# Side-chain replacements in a minibinder against a DUF4142 protein

The target was a DUF4142 domain-containing protein from Sphingobacterium.

Target sequence: MNTILRTKLIIYYFTVLLTTSGLFYGCHHDNSTYNDNQGFINKAHSSLQLKIAAGNLAVQKGQADNIQDYGEEVVKEHSGTYEEIKEMAIANSWIVTEELLTTHQKKFSDLQEQEISKFDLAFAKLMVSSHEEVINLFQIASVNENGVYDTDVQTFARTTLPVLQSQLIGAKEILDQVDEI

Starting binder sequence: QDEKKEALKEANKKAASWVIKQMMKDFMELASELMEYIAKNGGDADEEELEKYQKRLAKQAKLLLKQLALMQ

Backbone model:
Amino acid sequence: MNTILRTKLIIYYFTVLLTTSGLFYGCHHDNSTYNDNQGFINKAHSSLQLKIAAGNLAVQKGQADNIQDYGEEVVKEHSGTYEEIKEMAIANSWIVTEELLTTHQKKFSDLQEQEISKFDLAFAKLMVSSHEEVINLFQIASVNENGVYDTDVQTFARTTLPVLQSQLIGAKEILDQVDEI
Amino acid sequence: QDEKKEALKEANKKAASWVIKQMMKDFMELASELMEYIAKNGGDADEEELEKYQKRLAKQAKLLLKQLALMQ
């Protein structure tokens, strides 16, 4: 079969699928009471979306197999965590907004704009720093020293930490491999 | 009370995810790159290069479909 023809059909089919899936215009109707729980949700949500988007970009632009594989794993793992955040927000009448924190948006843009030859290193560095940041957020919530977080948030943070720590170990491993020689 | 939970679920479904929008944008950019490559090379396009594009597009499409399913 002609590879060019198959390629055109795949692009056509998926483009039609995307245009017909009809993502409705997102209307941001906040009925939330801002508090420390909502603050945690906003930061965690933003951090998870950054990592999912970056992981997908590593699938697209990653030069080394381990970079692409780690990116795919990050998308898969953090998508599950993101769903748990949405379910917790529903149960507590909290809102998950679509916007990322400005700092996270800039980190993604910087990665997206990287030269292809520097992408793997930039991605690995971002994964290390981003996982360190979110682990710190979750550690604070899991301890709940000042009692400002609901039990749901505290429990979620505590049970999620091992996954985040495992992802950080993986990020450090790919960084070492890219940095080698 | 079940009605309240269902209404909240519907509201959260309508909120467009930033990550889904970014994944769609990235897919369309990669597709555009491939179409430009085909246009420049025509029938002389390297089959190995075309397969690389196809594999990456297919993987991104799979990840995007999974993200869309999570909006249910």
């Amino acid at each position: 079969m002609n590879t060019i023809l198959r390629t055109k059909l795949i692009i056509y089919y998926f483009t039609v699928l995307l245009t017909t899936s009809g993502l409705f215009y997102g209307c941001h109707h906040d009925n939330s009471t801002y508090n420390d729980n909502q603050g945690f949700i906003n930061k965690a949500h933003s951090s998870l979306q950054l990592k999912i988007a970056a992981g997908n970009l590593a699938v697209q632009k990653g030069q080394a197999d381990n970079i692409q594989d780690y990116g795919e794993e990050v998308v898969k793992e953090h998508s599950g965590t993101y769903e748990e955040i949405k379910e917790m927000a529903i149960a507590n009448s909290w809102i998950v907004t679509e916007e990322l924190l400005t700092t996270h948006q800039k980190k993604f843009s910087d990665l997206q704009e990287q030269e292809i030859s520097k992408f793997d290193l930039a991605f690995a560095k971002l994964m290390v720093s981003s996982h360190e940041e979110v682990i710190n957020l979750f550690q604070i919530a899991s301890v709940n020293e000042n009692g400002v977080y609901d039990t749901d948030v505290q429990t979620f943070a505590r049970t999620t930490l091992p996954v985040l720590q495992s992802q950080l170990i993986g990020a450090k491993e790919i960084l070492d491999q890219v940095d080698e020689i | 009370q079940d009605e309240k939970k269902e209404a909240l679920k519907e509201a959260n479904k309508k909120a467009a995810s930033w990550v889904i929008k970014q994944m769609m944008k990235d897919f369309m950019e990669l597709a555009s790159e491939l179409m430009e490559y085909i246009a420049k090379n025509g029938g002389d396009a390297d089959e190995e290069e075309l397969e690389k594009y196809q594999k990456r597009l297919a993987k991104q499409a799979k990840l995007l479909l999974k993200q869309l399913a999570l909006m249910q």

Every structure and effect described here came from computational prediction, not measurement.

## Design 1: A16R and A61G

The predicted change in binding for A16R with A61G was a decrease. In the parent, the starting binder, loop residue A16 made a backbone hydrogen bond to target E98, and A61 in helix 3 lay against target F14. The variant could not be placed reliably on the target, and neither replacement could be blamed alone. Both were dropped.

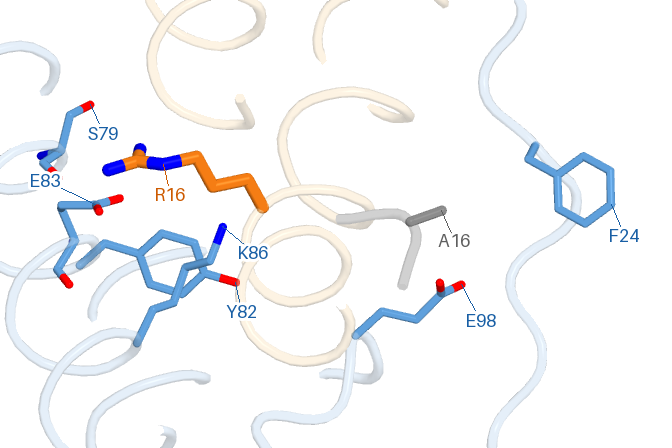
A16R overlaid on the parent's pose, with the old side chain gray, the new one orange, and target residues including Y82, K86 and E98 blue. The close-ups each come from a single predicted structure, whose polar contacts are dashed; the discussion ignores those that don't recur across predictions.

## Design 2: V19P

With V19P applied, binding was expected to weaken sharply, so the parent stayed. V19, early in helix 2, nestled against target Q49, I52 and A53 and made a backbone hydrogen bond to Q49. Proline lacks an amide hydrogen and restricts the backbone, which may explain why the variant found no well-defined position.

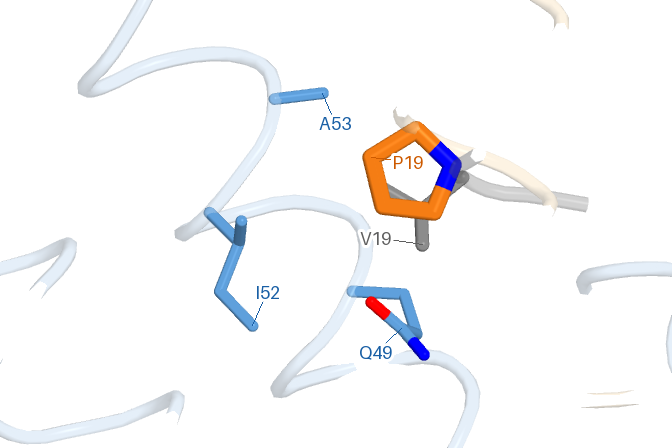
V19P beside target Q49, I52 and A53.

## Design 3: K59L

Variant K59L had far lower predicted affinity than the parent and was discarded. K59 in helix 3 leaned on target V59 and E72 and formed a salt bridge with the latter. Leucine offered nonpolar surface without the charge or reach, a plausible reason that the docking became uncertain.

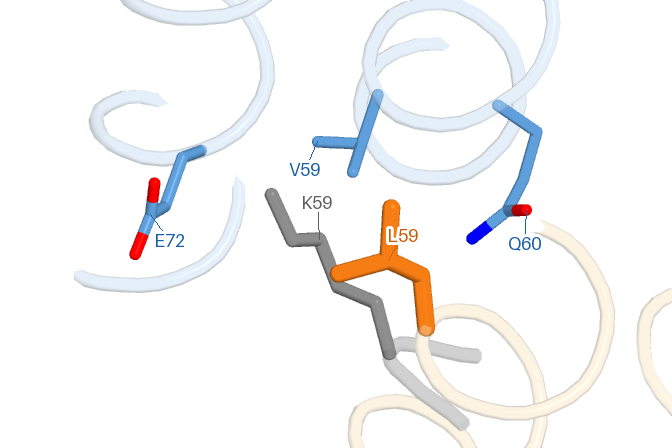
K59L with target V59, Q60 and E72.

## Design 4: M35L and L57N

For the M35L and L57N variant, modelled binding remained about the same, and the parent was retained. M35 in helix 2 and L57 in helix 3 had both touched target I11, whereas neither new residue held a steady contact. Binder M24 and F27 also let go of target L18 and F14, and V19 lost its hydrogen bond to target Q49. Meanwhile, binder A15 and L70 gained backbone hydrogen bonds to target H45 and K86. Either the gains offset the losses, or the target's N-terminal segment had contributed little.

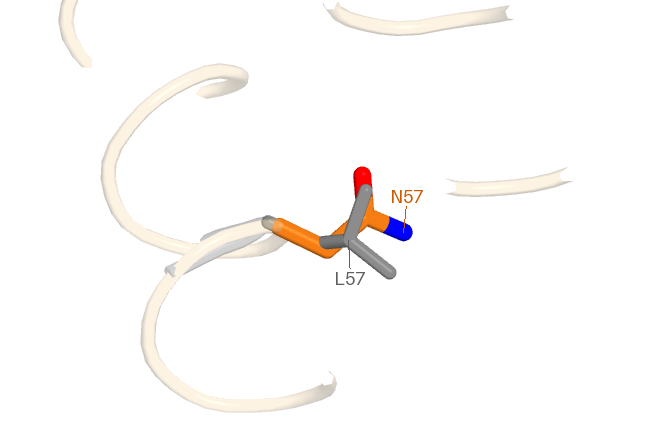
L57N with the parent overlaid on the new pose and no target residue near enough to draw.

## Design 5: K21Y, D26H and K59N

Binding was computed for K21Y, D26H and K59N, which together hurt it badly and were rejected. In the parent, K21 in helix 2 paired with target E98, K59 paired with target E72, and D26, also in helix 2, hydrogen bonded to target Q60 and Q112. No dependable complex emerged. Losing two salt bridges could account for that, although the three effects could not be separated.

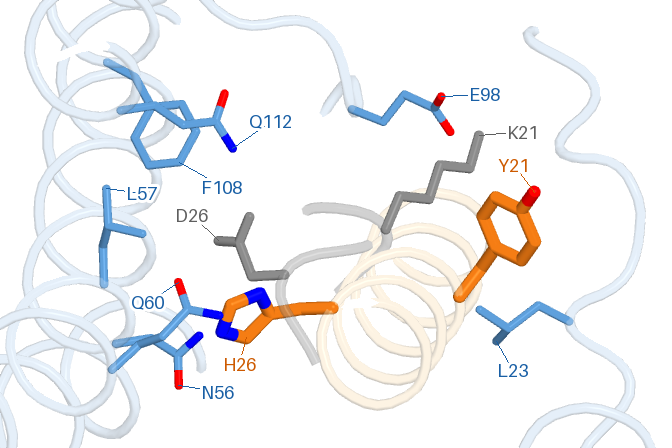
D26H and K21Y overlaid on the parent's pose, with target residues including Q60, E98 and Q112.

## Design 6: A15F

The A15F variant's predicted binding fell far short of the parent's, so alanine stayed. A15, in the loop before helix 2, only grazed target E98. With phenylalanine there, the binder had no settled placement. The loop probably lacked room for a ring, since a light contact need not mean an empty pocket.

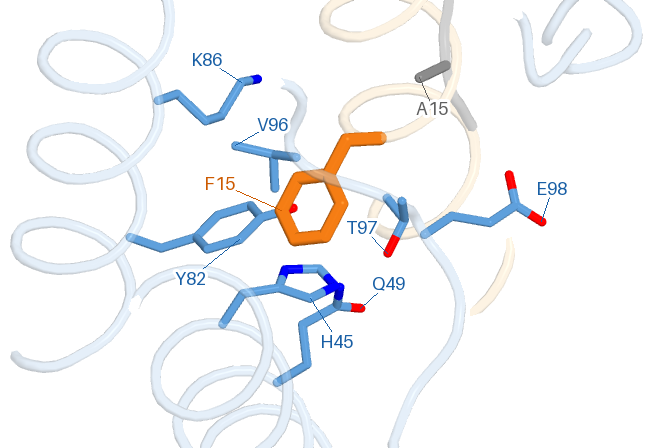
A15F overlaid on the parent's pose, among target residues including H45, Y82, V96 and E98.

## Design 7: W18A, M24L and R56A

The computed effect of W18A, M24L and R56A was a large drop in binding, and none was kept. W18 in helix 2 had spanned target Q49, A53, L100 and F108, while M24 touched target L18. R56 in helix 3 had hydrogen bonded to the backbone of target Q60 and G62. The variant's position was unresolved. Truncating two well-connected side chains seemed the likely cause, though this design isolated neither.

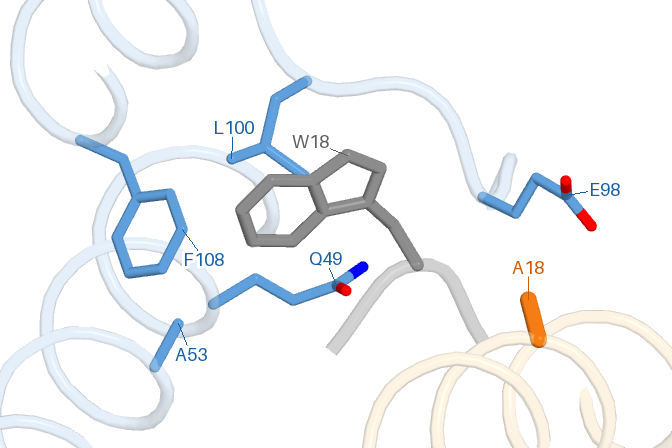
W18A overlaid on the parent's pose, with target Q49, A53, E98, L100 and F108.

## Design 8: A15Y and L64A

Once A15Y and L64A were introduced, the hold on the target was predicted to loosen greatly, and the parent stood. Binder A15 had brushed target E98, and L64 in helix 3 had rested on target F14 and L18. The variant gave no trustworthy arrangement. The result echoed A15F and fitted a loop intolerant of aromatic bulk at position 15, but L64A may have contributed.

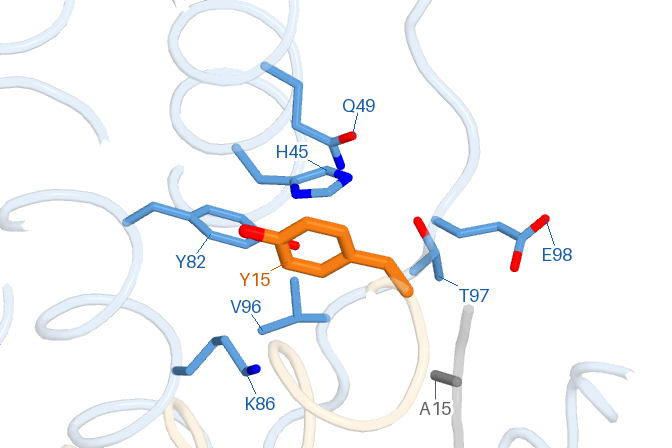
A15Y overlaid on the parent's pose, near target residues including H45, Y82 and E98.

## Design 9: D26F

Variant D26F showed lower modelled affinity than the parent and was set aside. Binder D26 had made a backbone hydrogen bond to target Q60 and another hydrogen bond to target Q112, whereas F26 could not be located with confidence. A large nonpolar ring may have fitted poorly beside those glutamines.

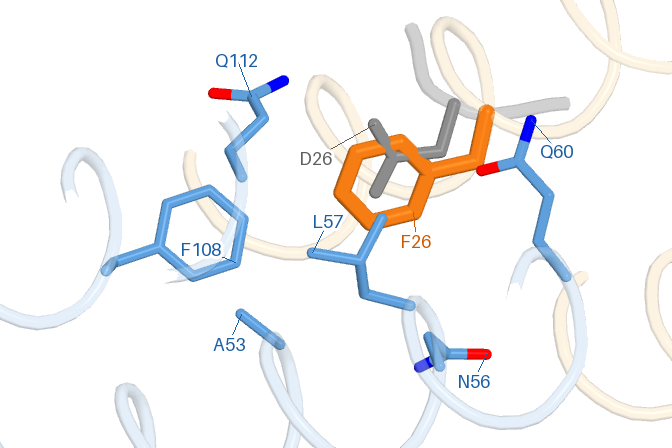
D26F with target residues including N56, Q60, F108 and Q112.

## Design 10: K4Q, L8F and L57F

For the variant carrying K4Q, L8F and L57F, predicted binding deteriorated severely, and the parent remained. In helix 1, K4 had no stable partner and L8 touched target S93, while binder L57 met target I11. Either new ring might have caused crowding, but without a credible complex the cause stayed open.

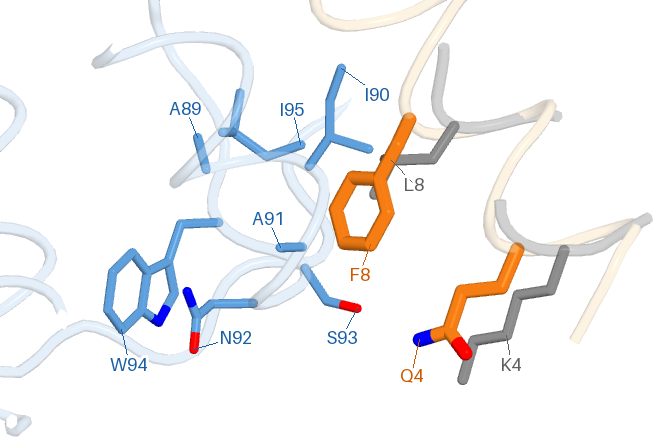
L8F and K4Q overlaid on the parent's pose, beside target A89 through I95.

## Design 11: K59R

Binding was modelled for K59R, which helped it, and this design became the parent. Arginine preserved the contact with target V59 and the salt bridge to E72, then added a salt bridge to target D69 and a hydrogen bond to Q68. Its broad guanidinium group can engage several partners at once. That would explain why it suited this acidic patch, where leucine, and asparagine in combination, had fared poorly.

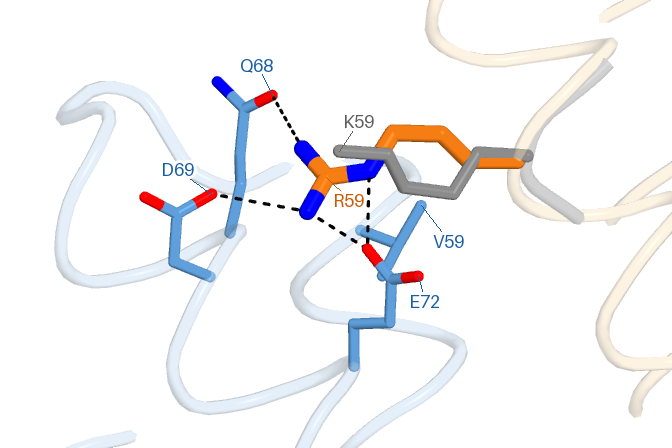
K59R with target V59, Q68, D69 and E72.

## Design 12: R56E

The predicted change for R56E was a steep decrease in binding, so arginine was kept. Binder R56 had hydrogen bonded to the backbone of target Q60 and G62, where a helix gave way to a loop. A glutamate side chain cannot donate to backbone carbonyls, which may be why no convincing complex formed.

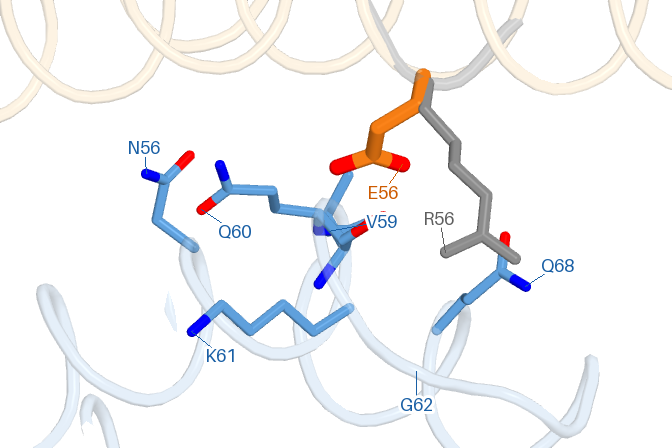
R56E overlaid on the parent's pose, with target residues including V59, Q60 and G62.

## Design 13: K9R and D26A

With K9R and D26A applied, binding was expected to strengthen, and both were carried forward. R9 in helix 1 kept lysine's contact with target I90 and added a salt bridge to E87. A26 gave up aspartate's hydrogen bonds and only skimmed target N56 and Q60. Elsewhere, binder L8 reached target I90, and binder Q60 hydrogen bonded to the backbone of target N56.

Neither replacement could be credited alone. Still, aspartate appeared dispensable, suggesting that D26F had suffered more from bulk than from lost hydrogen bonds.

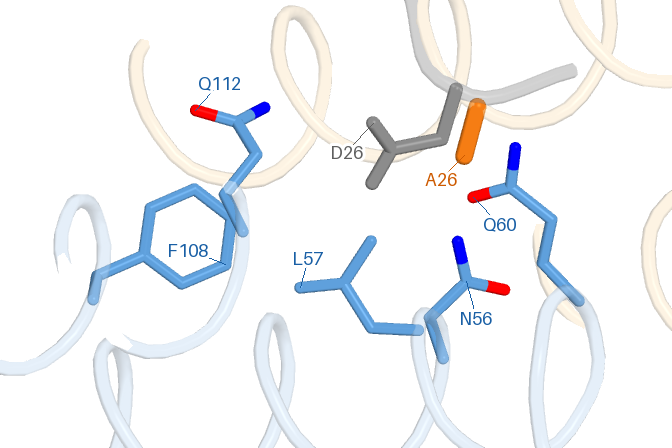
D26A with target N56, L57, Q60, F108 and Q112.

## Design 14: A15G, A16L and Q60M

The variant with A15G, A16L and Q60M had higher predicted affinity and became the parent. Binder A15 had by then been resting on target V96, with A16 grazing target Q49 and Y82, but neither G15 nor L16 made a lasting contact. In helix 3, M60 still lay against target V59 and Q60, without the hydrogen bond to N56. Binder K5 and L8 lost contact with target I90, and N12 lost its hydrogen bond to target V96.

These losses did not explain the gain. A more flexible loop or better nonpolar packing by methionine were both possible.

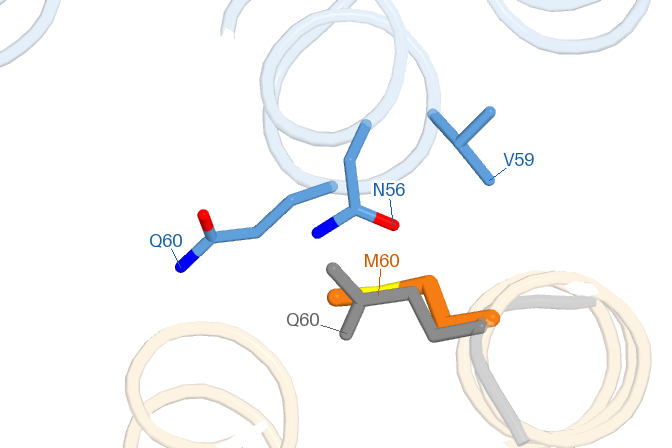
Binder Q60M with the parent overlaid on the new pose, beside target N56, V59 and Q60.

## Design 15: Q54S and M60L

Predicted binding of the Q54S and M60L variant roughly matched that of the parent, which was kept. Q54 in helix 3 had no steady partner, and S54 scarcely reached target T7. L60 covered target V59 and Q60 as methionine had, while binder Q22 and A26 picked up contacts with target A53 and Q60. Either aliphatic side chain seemed acceptable at position 60.

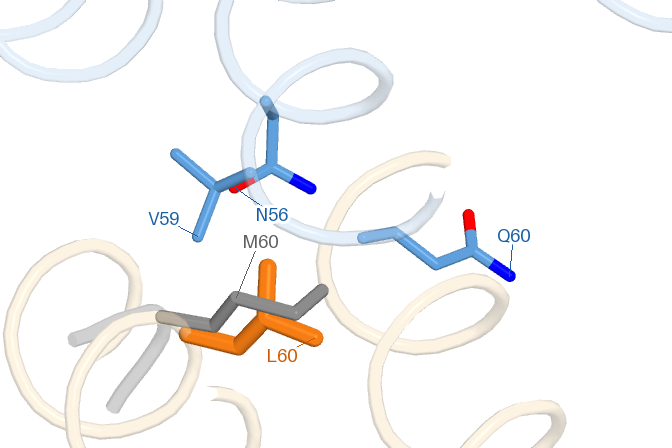
M60L with target N56, V59 and Q60.

## Design 16: Q22M and M60N

For the Q22M and M60N variant, computed binding worsened greatly, and neither replacement was adopted. M22 in helix 2 touched target F108 just as glutamine had. N60 hydrogen bonded to target N56 but no longer covered V59 and Q60. New contacts from binder K5 and L8 to target I90, and from binder L50 to target T3, did not compensate. Lost packing at position 60 was the more visible suspect, although Q22M could not be cleared.

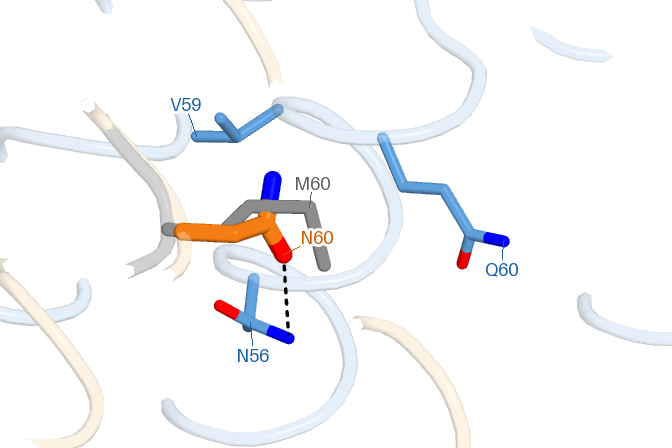
M60N with target N56, V59 and Q60.

## K9R, A15G, A16L, D26A, K59R and Q60M together

Design 14 was the best overall, with far better predicted binding than the starting binder and a confidently modelled interface.

Final binder sequence: QDEKKEALREANKKGLSWVIKQMMKAFMELASELMEYIAKNGGDADEEELEKYQKRLARMAKLLLKQLALMQ

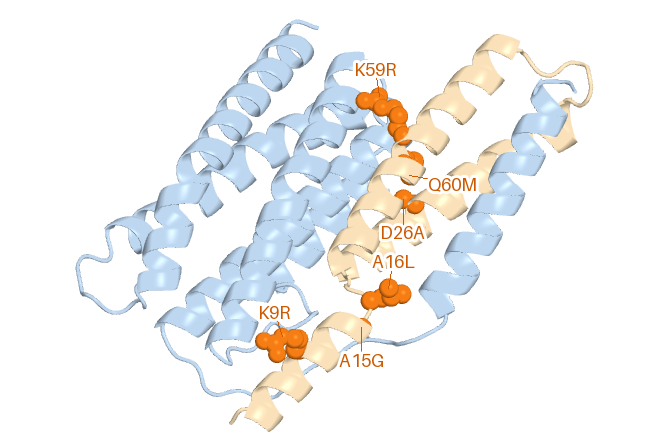
The whole final complex, with the target pale blue, the binder pale orange and side chains that differ from the start as orange spheres.

The predictions favored an interface carried mainly by helices 2 and 3. On helix 2, that meant a large aromatic, W18, against target Q49, A53, L100 and F108, and a compact nonpolar V19 with its backbone free to hydrogen bond. On helix 3, they favored arginine at 56 for the target backbone around Q60 and G62, arginine at 59 for target Q68, D69 and E72, and methionine or leucine at 60 over target V59 and Q60. Binder L63, Q67 and L70 extended this face along the target helix from E72 to E83, and helix 1 added contacts around target I90. The early contacts with the target's N-terminal segment were absent from the final interface.

Small residues were favored at binder positions 15 and 26. The predictions argued against aromatic rings at those two sites, proline at 19 and loss of the positive side chain at 56 or 59, and, less certainly, against a short polar residue at 60.